Designing a minibinder against a cupin domain-containing protein from Bacillaceae

Target sequence: MKLFRFAQEEGTLITQYDSHFKMTKLLANTGDVHMSCMYVNSGDCIGTHETTVPQLFLVVQGEGIVRGSDKQEMRVKAGEAAFWKAGEYHAARSETGMMAIVIEGLDIKPDQFMKEFLPTPTPETSLY

Starting binder sequence: MVQELYLVQLDDEEARRSFRRYIRELKRELRRSGISATIDIVLEAPAARGSSGATVVVVLTLED

Backbone model:
């Protein structure tokens, strides 16, 4: 599992045609992809099995905990994403609720435009 | 062929109108310039439950 930033400060402000919104490039030349929106309710958990294809999990609102095959649990918040390679065990949960965009495809490469970051340990595993 | 995916987060209805205007004008400009391109909104979801905002995924496809 790898973590990426796509936060709104990484986006481009679009002002053409009197526009005022930010646009963030995520991926290019992905081939076929499946996209969905996922609402993870407070106290809910999703995944809990091996992925069949690479999966990008983009948190757009709220925050949660993501987990890969090494059982490493990492915190993610709005503007951060988890990436699981094909065959990797994956899980996500949220204590307070989150919304995510899920992109699945054989050729997705999140490091093209998003900055990878090192995970911060969860509070339960952090040293005082 | 070049395919690009973009995320757009729109905070309110004014931002959504601004985004729709941008897409419309960009499509016109591409046609006027003779560029073979498509712009598809492949996902549009509320920014939050009950919100007037949206999260949008756009696919831009350019033909050579």
């Amino acid at each position: 599992m790898k973590l990426f930033r796509f936060a709104q400060e990484e986006g481009t402000l679009i002002t053409q045609y009197d526009s005022h919104f930010k646009m963030t490039k995520l991926l290019a030349n992905t081939g076929d992809v499946h996209m969905s929106c996922m609402y993870v309710n407070s106290g809910d958990c999703i995944g809990t099995h091996e992925t069949t294809v690479p999966q990008l999990f983009l948190v757009v609102q709220g925050e949660g905990i993501v987990r890969g095959s090494d059982k490493q649990e990492m915190r993610v918040k709005a503007g951060e994403a988890a990436f699981w390679k094909a065959g990797e065990y994956h899980a996500a949960r949220s204590e307070t609720g989150m919304m995510a965009i899920v992109i699945e495809g054989l050729d997705i490469k999140p490091d093209q435009f998003m900055k990878e970051f090192l995970p911060t340990p969860t509070p339960e595993t952090s040293l005082y | 062929m070049v395919q690009e995916l973009y995320l757009v987060q729109l905070d309110d209805e004014e931002a959504r109108r601004s985004f729709r205007r941008y897409i419309r004008e960009l499509k016109r400009e591409l046609r006027r310039s003779g560029i073979s391109a498509t712009i598809d909104i492949v996902l549009e979801a509320p920014a939050a439950r009950g919100s007037s905002g949206a999260t949008v995924v756009v696919v831009l496809t350019l033909e050579d």

All structures and binding outcomes here are computed predictions, not measurements.

1. The first mutant changes binder valine 2 to leucine, glutamate 13 to arginine and threonine 55 to leucine. Set against the starting design, our reference, its predicted binding is essentially indistinguishable. On the binder's third strand, Leu55 rests against target Val60 and Met99 where threonine met Ile101, which looks like an even trade of nonpolar contacts. Binder position 2 still only grazes target Asn29, position 13 in the helix makes no lasting contact, and the reference stays.

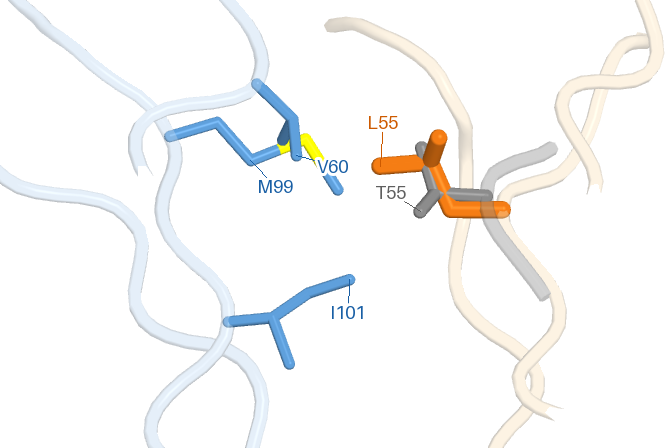
Threonine 55 to leucine, with the old side chain in gray, the new one in orange and target Val60, Met99 and Ile101 in blue. In every panel, a dashed line is a polar contact in that particular model; some don't hold up in repeat predictions, and the text doesn't count them.

2. Tyrosine 6 goes to lysine, arginine 21 to asparagine and glutamate 25 to proline. Modelled with the target, this seems a far weaker binder and is dropped. It cannot be placed reliably, so we can only reason from the reference, where binder Tyr6 covers target Met23, Thr24 and Lys25, while binder Arg21 and Glu25 hold the target's Tyr17 loop. A lysine beside target Lys25 could be repelled, and proline probably disturbs the helix.

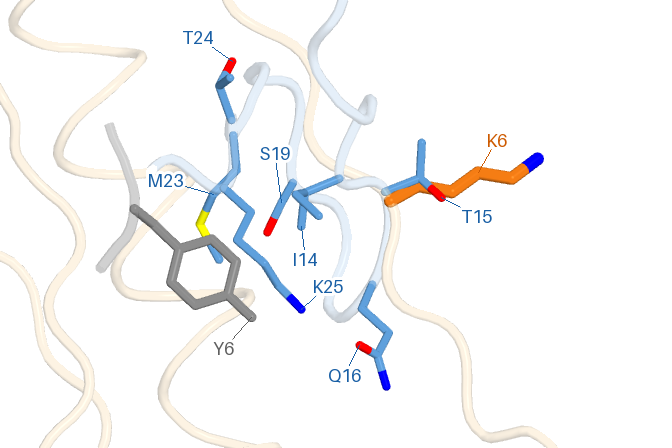
Tyrosine 6 to lysine, with the mutant laid onto the earlier design's pose, near target Met23, Thr24 and Lys25.

3. This mutant takes valine 2 to tyrosine, leucine 5 to valine and glutamine 9 to glycine, all on the first strand. The computed outcome is about flat for binding, so the reference stands. Binder Val5 keeps leucine's main-chain hydrogen bonds to target Leu26 and Leu27 and still meets Met35, while binder Tyr2 leans on target Asn29. The smaller residue at position 5 is probably tolerated because it remains hydrophobic and preserves the strand pairing.

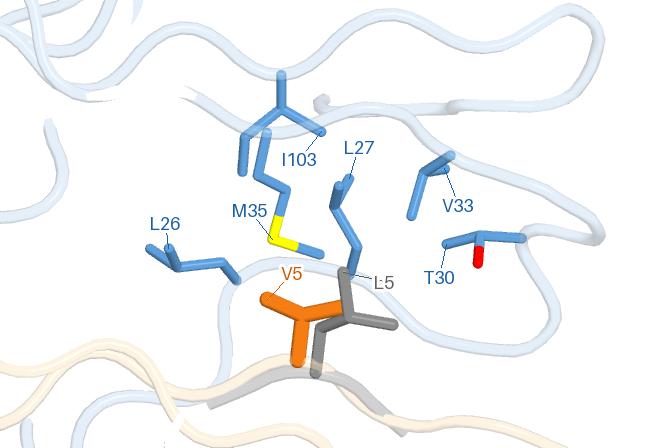
Leucine 5 to valine, shown with target Leu26, Leu27, Val33, Met35 and Ile103.

4. Leucine 7, threonine 55 and valine 57 each change to isoleucine. Predicted binding is much like that of the reference, which is retained. Binder Ile7 sits against target Phe6 and Leu26 as leucine did, keeping its main-chain bond to target Thr24. Binder Ile55 moves from target Ile101 to Val60, and binder Ile57 picks up that Ile101 alongside target Met35. The hydrophobic packing appears to be redistributed with little net gain.

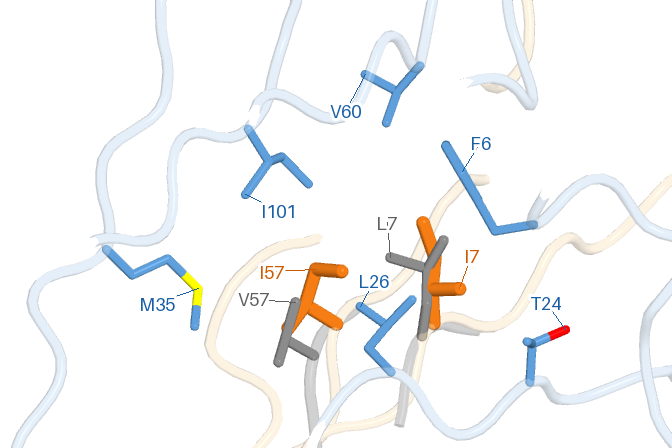
Leucine 7 and valine 57 to isoleucine, among target Phe6, Leu26, Met35 and Ile101.

5. Methionine 1 goes to arginine, glutamine 3 to isoleucine and aspartate 64 to asparagine. In the modelled complex this appears a stronger binder, and it becomes the reference with all three mutations. Binder Ile3 gives up glutamine's side-chain hydrogen bonding but stays paired with the backbone of target Asn29 and reaches Val33; its branched side chain also suits a strand. Binder Arg1 brushes target Asp32, a plausible charge attraction, while Asn64 at the binder's far end has no lasting contact. The contributions cannot be separated.

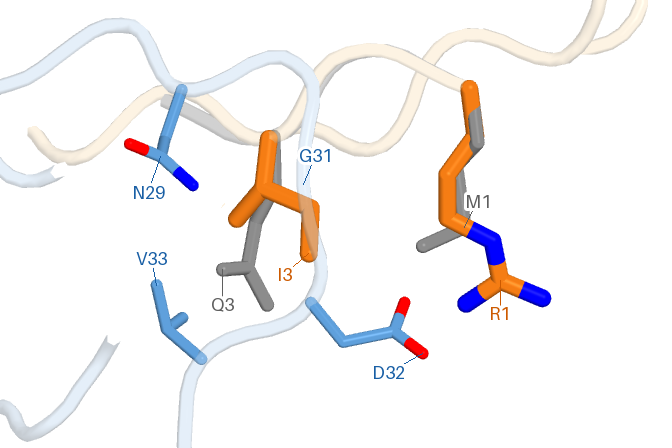
Glutamine 3 to isoleucine and methionine 1 to arginine, with the old binder laid onto the new pose, beside target Asn29, Asp32 and Val33.

6. Here we have valine 2 to leucine, phenylalanine 19 to leucine and valine 56 to isoleucine. Computed against the reference, the outcome is negative for binding, and none is kept. Binder Leu2 gains target Ala28, but the neighbouring binder Ile3 leaves target Val33. In the helix, Leu19 still meets target Phe21, though perhaps less snugly than an aromatic ring does. Position 56 makes no steady contact, and no single cause stands out.

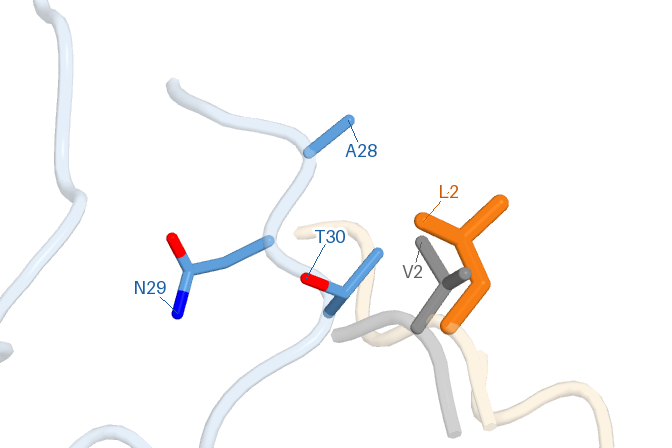
Valine 2 to leucine, next to target Ala28, Asn29 and Thr30.

7. The mutations are leucine 7 to serine, valine 8 to tryptophan and glutamate 25 to alanine. Predicted binding is far inferior to the reference, so they are discarded. No dependable pose emerges. In the reference, binder Leu7 lies against target Phe6 and Leu26, binder Val8 against target Phe21 and Met23, and binder Glu25 against target Tyr17. Serine probably leaves the first patch uncovered, tryptophan may crowd the second, and alanine offers the tyrosine little surface.

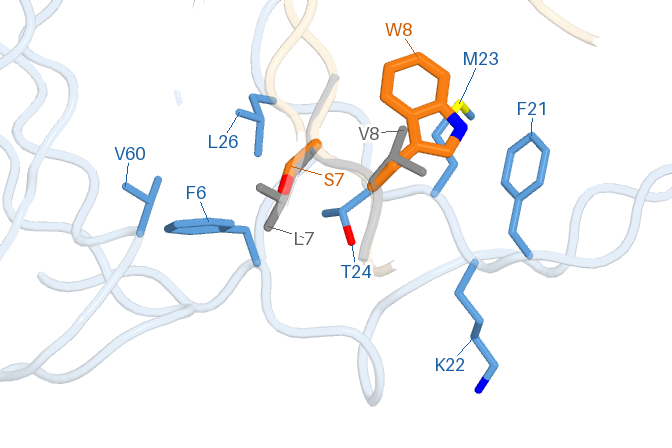
Leucine 7 to serine and valine 8 to tryptophan, with target Phe6, Phe21, Met23 and Leu26.

8. Leucine 7 changes to lysine, arginine 21 to alanine and glutamate 29 to proline. Modelled on the target, the mutant seems a weaker binder and is set aside. Binder Lys7 keeps leucine's contacts, presumably at the cost of bringing a charge near the nonpolar target Phe6 and Leu26. In the helix, Ala21 loses arginine's hydrogen bonding to the backbone of target Tyr17 and Asp18. Binder Pro29 loses glutamate's bond to that tyrosine and may also distort the helix.

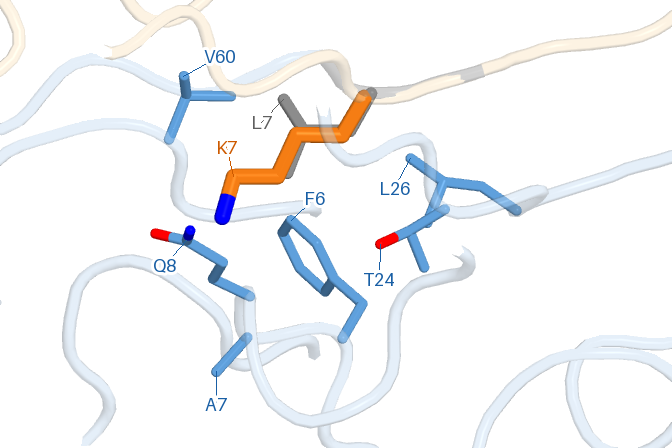
Leucine 7 to lysine, with target Phe6, Thr24, Leu26 and Val60.

9. This mutant combines glutamate 4 to alanine, leucine 7 to isoleucine and leucine 26 to isoleucine. The computed effect on binding is strongly negative, and the reference holds. Binder Glu4 lay along target Lys25 and Ala28 and formed a salt bridge with the lysine; alanine hardly reaches either. Binder Ile7 retains the old contacts, and binder Ile26 settles against target Tyr17. Since isoleucine 7 is tolerated in mutant 4, the lost salt bridge is a reasonable suspect, though it is not tested alone.

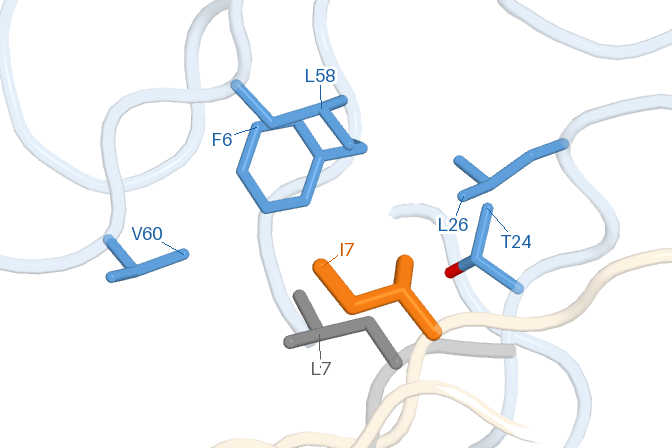
Leucine 7 to isoleucine, surrounded by target Phe6, Thr24, Leu26, Leu58 and Val60.

10. Leucine 7 to isoleucine now comes with valine 8 to alanine and glutamine 9 to threonine. Compared with the reference, predicted binding is about equal, and nothing is carried forward. Binder Ile7 adds target Val60, binder Ala8 keeps target Met23 but loses Phe21, and binder Thr9 loosens from target Gln8. Either these changes matter little or they offset one another.

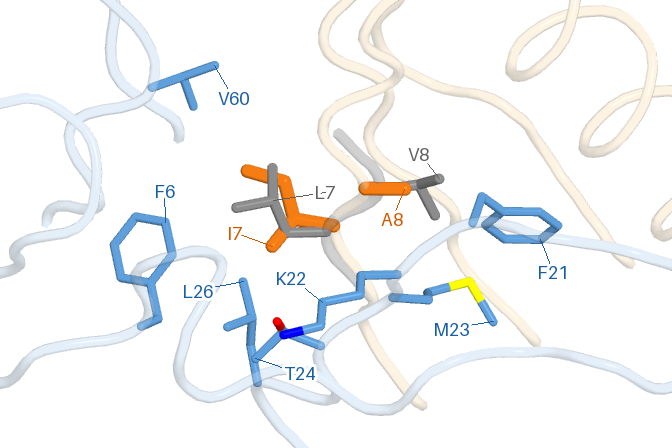
Leucine 7 to isoleucine and valine 8 to alanine, with target Phe6, Phe21, Met23, Leu26 and Val60.

11. Leucine 7 goes to isoleucine, leucine 26 to phenylalanine and alanine 45 to isoleucine. The modelled complex suggests a stronger binder, and this becomes the reference. On the second strand, Ile45 spans target Met99 and Ile101, where alanine reached only the methionine. Binder Phe26 lies against target Tyr17, which leucine merely grazed, and binder Ile7 keeps its predecessor's partners. Fuller coverage of nonpolar surface could explain the gain, though it cannot be assigned to one mutation.

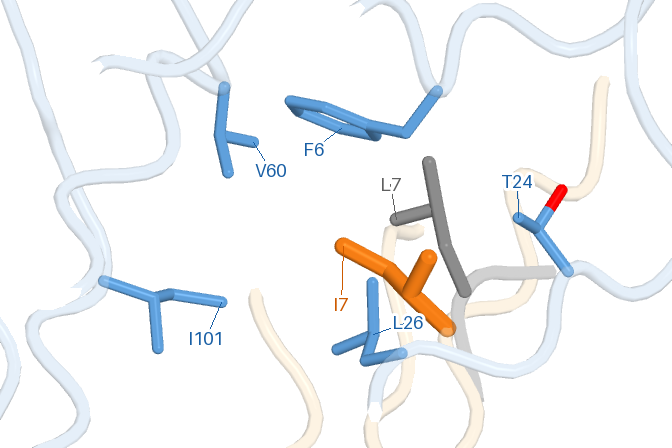
Leucine 7 to isoleucine, shown with target Phe6, Thr24, Leu26, Val60 and Ile101.

12. Glutamine 9 changes to isoleucine, glutamate 29 to aspartate and alanine 47 to leucine. Computed binding falls far below the reference, which stays. Each new residue finds a partner: binder Ile9 leaves target Gln8 for Phe21 and Met23, binder Asp29 bonds to target Tyr17, and binder Leu47 meets target Gln61. But target Asn29 now pairs with binder Glu4 instead of Ile3, and the salt bridge to target Lys25 is gone. The first strand seems to have slipped by one residue, probably costing more than the new contacts return.

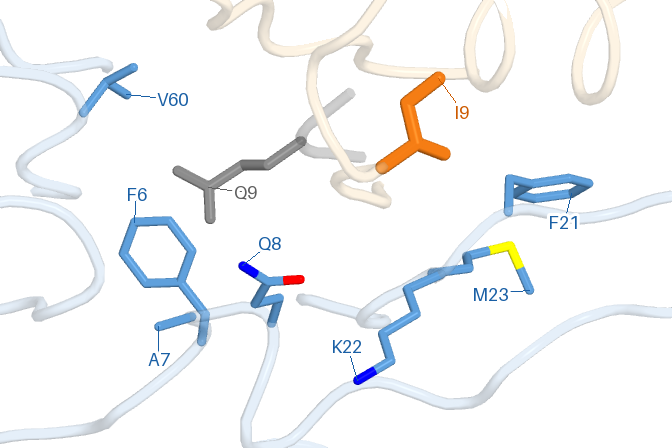
Glutamine 9 to isoleucine, with target Gln8, Phe21, Lys22 and Met23.

13. The mutations are glutamate 4 to histidine, tyrosine 6 to leucine and glutamine 9 to methionine. Set against the reference, the mutant has inferior predicted binding and is not kept. Binder His4 retains target Ala28 but loses Lys25 and the salt bridge. Binder Leu6 still meets target Met23 and Lys25 but no longer Thr24, and binder Met9 trades hydrogen bonds with target Gln8 for contact with Phe6. The added nonpolar contact apparently does not repay these losses.

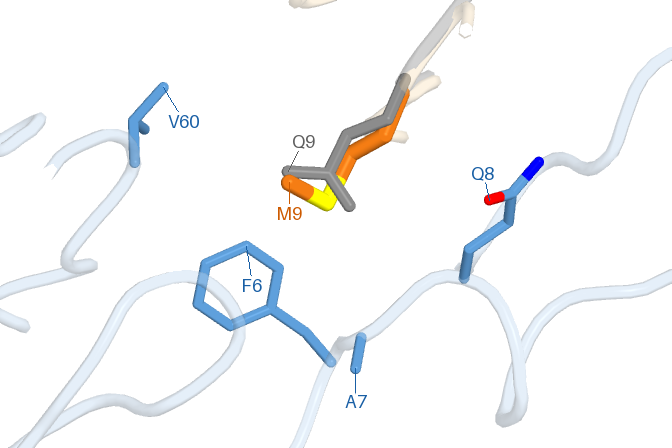
Glutamine 9 to methionine, near target Phe6, Ala7, Gln8 and Val60.

14. Arginine 1 goes to glutamate, tyrosine 6 to leucine and leucine 43 to glutamate. Modelled in complex, this looks a much weaker binder, leaving the reference unchanged. Binder Arg1 forms a salt bridge with target Asp32 in the reference, and glutamate puts a like charge there instead. Binder Glu43 finds a hydrogen bond to target Tyr39 but gives up leucine's hold on target Met35 and Ile101. Binder Leu6 again misses target Thr24. Both the repulsion and a carboxylate on a greasy surface are likely penalties.

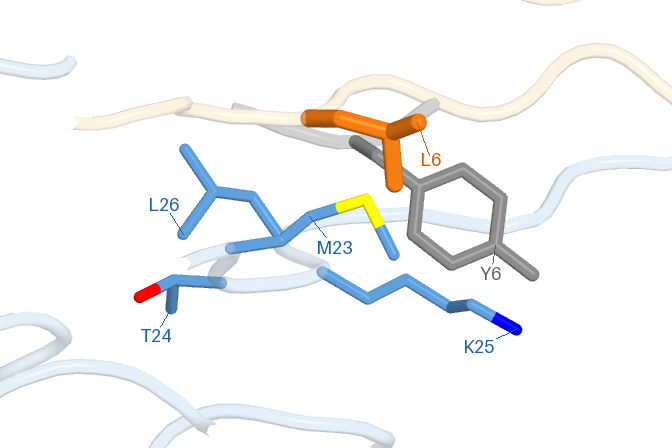
Tyrosine 6 to leucine, alongside target Met23, Thr24, Lys25 and Leu26.

15. This mutant carries glutamate 4 to arginine, valine 8 to asparagine and tyrosine 22 to glutamate. Computed against the reference, the outcome is strongly negative for binding, and it is dropped. Binder Arg4 brings a positive charge up to target Lys25, and binder Asn8 turns from target Phe21 and Met23 to Lys22. In the helix, Tyr22 covered target Ile14, Gln16, Tyr17, Ser19 and Phe21, of which glutamate keeps only Phe21. The charge clash and the missing ring may both contribute.

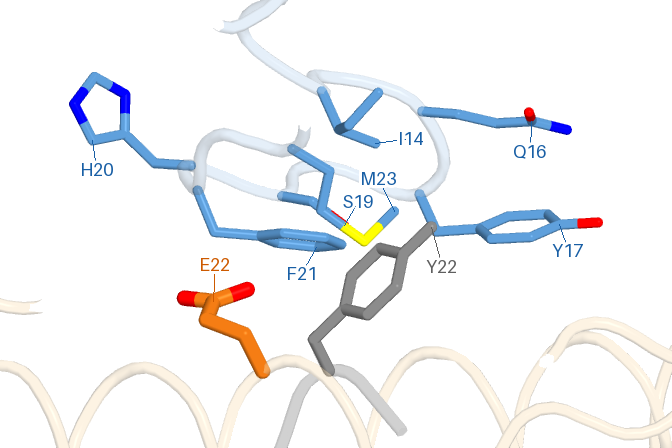
Tyrosine 22 to glutamate, with target Ile14, Gln16, Tyr17, Ser19 and Phe21.

16. Valine 8 changes to alanine, glutamate 14 to arginine and alanine 15 to glutamate. Predicted binding is superior to the reference, and all three pass into the new reference. Binder Ala8 again keeps only target Met23, but now Glu15 reaches from the helix onto target Phe21, and binder Glu29 regains its hydrogen bond to target Tyr17. Binder Arg14 has no lasting target contact. Alanine 8 comes with no gain in mutant 10, so the helix mutations may matter, perhaps by using room that valine vacates.

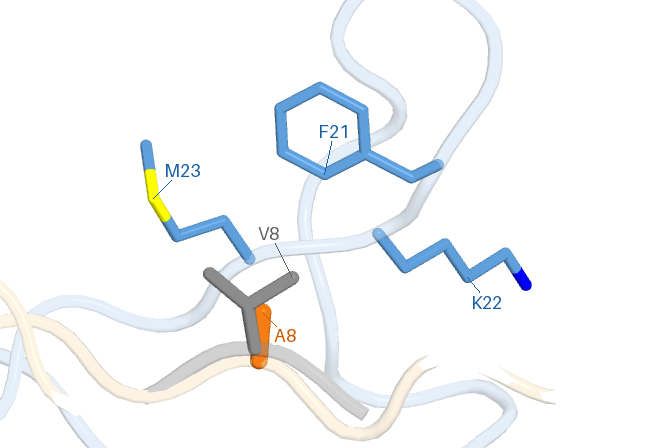
Valine 8 to alanine, beside target Phe21, Lys22 and Met23.

17. Glutamate 4 goes to tyrosine, leucine 10 to proline and phenylalanine 19 to isoleucine. As modelled, this seems a far weaker binder, and the reference stands. Binder Tyr4 abandons target Lys25 for the hydrophobic Leu26, Leu27, Val33 and Met35, taking over the main-chain pairing of binder Leu5. This suggests another slip of the strand, opposite to that in mutant 12, and the salt bridge to target Asp32 goes too. Binder Pro10 loses target Phe21, although binder Ile19 still touches it.

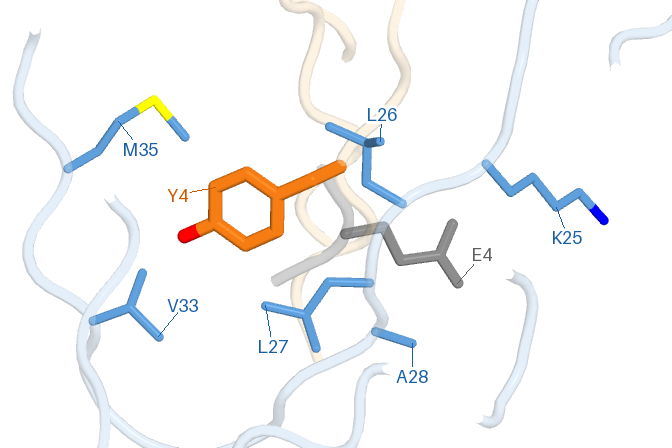
Glutamate 4 to tyrosine, with target Lys25, Leu26, Leu27, Val33 and Met35.

18. The mutations are glutamate 4 to alanine, leucine 10 to alanine and glutamate 25 to aspartate. The computed outcome for binding is sharply negative, and none is retained. Binder Ala4 cannot bridge to target Lys25, and binder Ala10 falls short of target Phe21, while binder Asp25 stays on target Tyr17. Binder Arg1 and Glu15 also lose their respective holds on target Asp32 and Phe21, so shortening these side chains seems to loosen the wider interface.

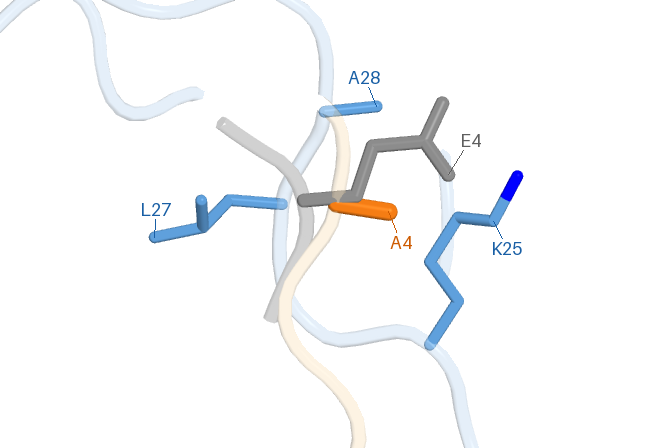
Glutamate 4 to alanine, next to target Lys25, Leu27 and Ala28.

19. Valine 2 changes to glutamate, glutamine 9 to proline and phenylalanine 26 to arginine. Predicted binding is barely distinguishable from the reference, which stays. Binder Glu2 rests on target Thr30, binder Pro9 exchanges a hydrogen bond to target Val60 for contacts with Ala7 and Gln8, and binder Arg26 lies along target Tyr17. Binder Glu15 moves from target Phe21 to Gln8. These positions appear able to accommodate quite different chemistry.

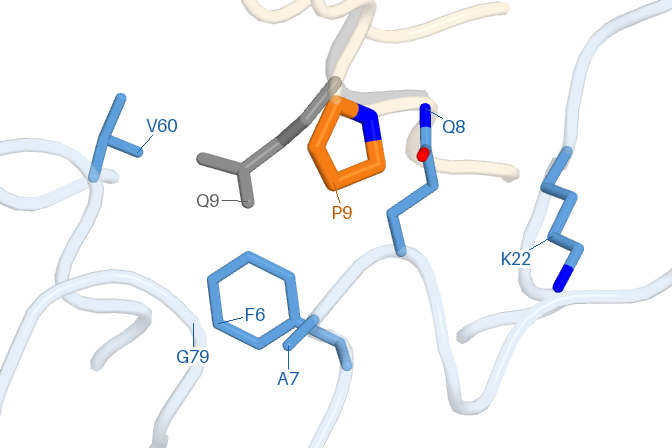
Glutamine 9 to proline, with target Phe6, Ala7, Gln8 and Val60.

The best design overall is mutant 16, which accumulates the mutations of mutants 5, 11 and 16 and is predicted to bind far better than the start, with a confidently modelled interface.

Its sequence is: RVIELYIAQLDDERERRSFRRYIREFKRELRRSGISATIDIVLEIPAARGSSGATVVVVLTLEN

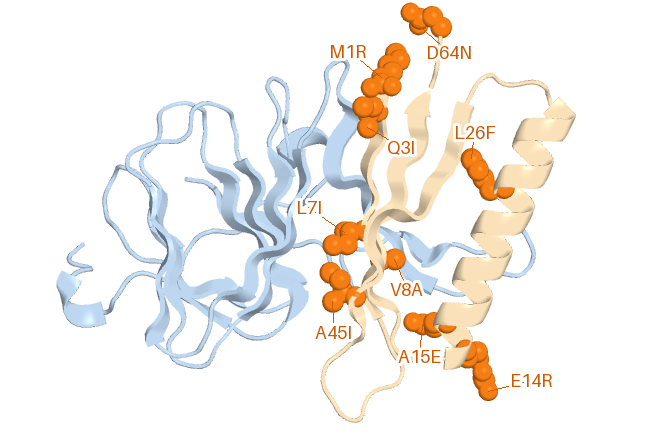
The whole final complex, with the target in pale blue, the binder in pale orange and the side chains that differ from the start as orange spheres.

The predictions favor a binder whose first strand pairs with the target in a fixed register, with binder positions 3, 5 and 7 bonded to the target backbone from Asn29 back to Thr24. They favor aliphatic side chains at those positions, tyrosine at 6 across target Met23 to Lys25, and a small nonpolar residue at 8. The preferred charges complement the target's: glutamate at 4 for target Lys25 and arginine at 1 for target Asp32. Every mutant that replaces binder Glu4 is predicted to bind less well, although each carries other mutations too.

Away from that pairing, the models favor surrounding target Phe21 with binder Leu10, Phe19 and Tyr22, and holding the target's Tyr17 loop with binder Arg21, Tyr22, Glu25 and Glu29. On the second and third strands, they favor hydrophobic residues at 42, 43, 45 and 57 over target Met35, Met99 and Ile101. Binder positions 2, 26 and 55 look more permissive. The features to avoid, judging from the mutants predicted to be weaker, are like charges beside target Lys25 or Asp32, polar or charged residues at binder 7 or 43, a bulky or polar residue at 8, loss of the large side chains at 10 and 22, proline in the helix, and hydrophobic replacements at 4 or 9 that may draw the first strand out of register.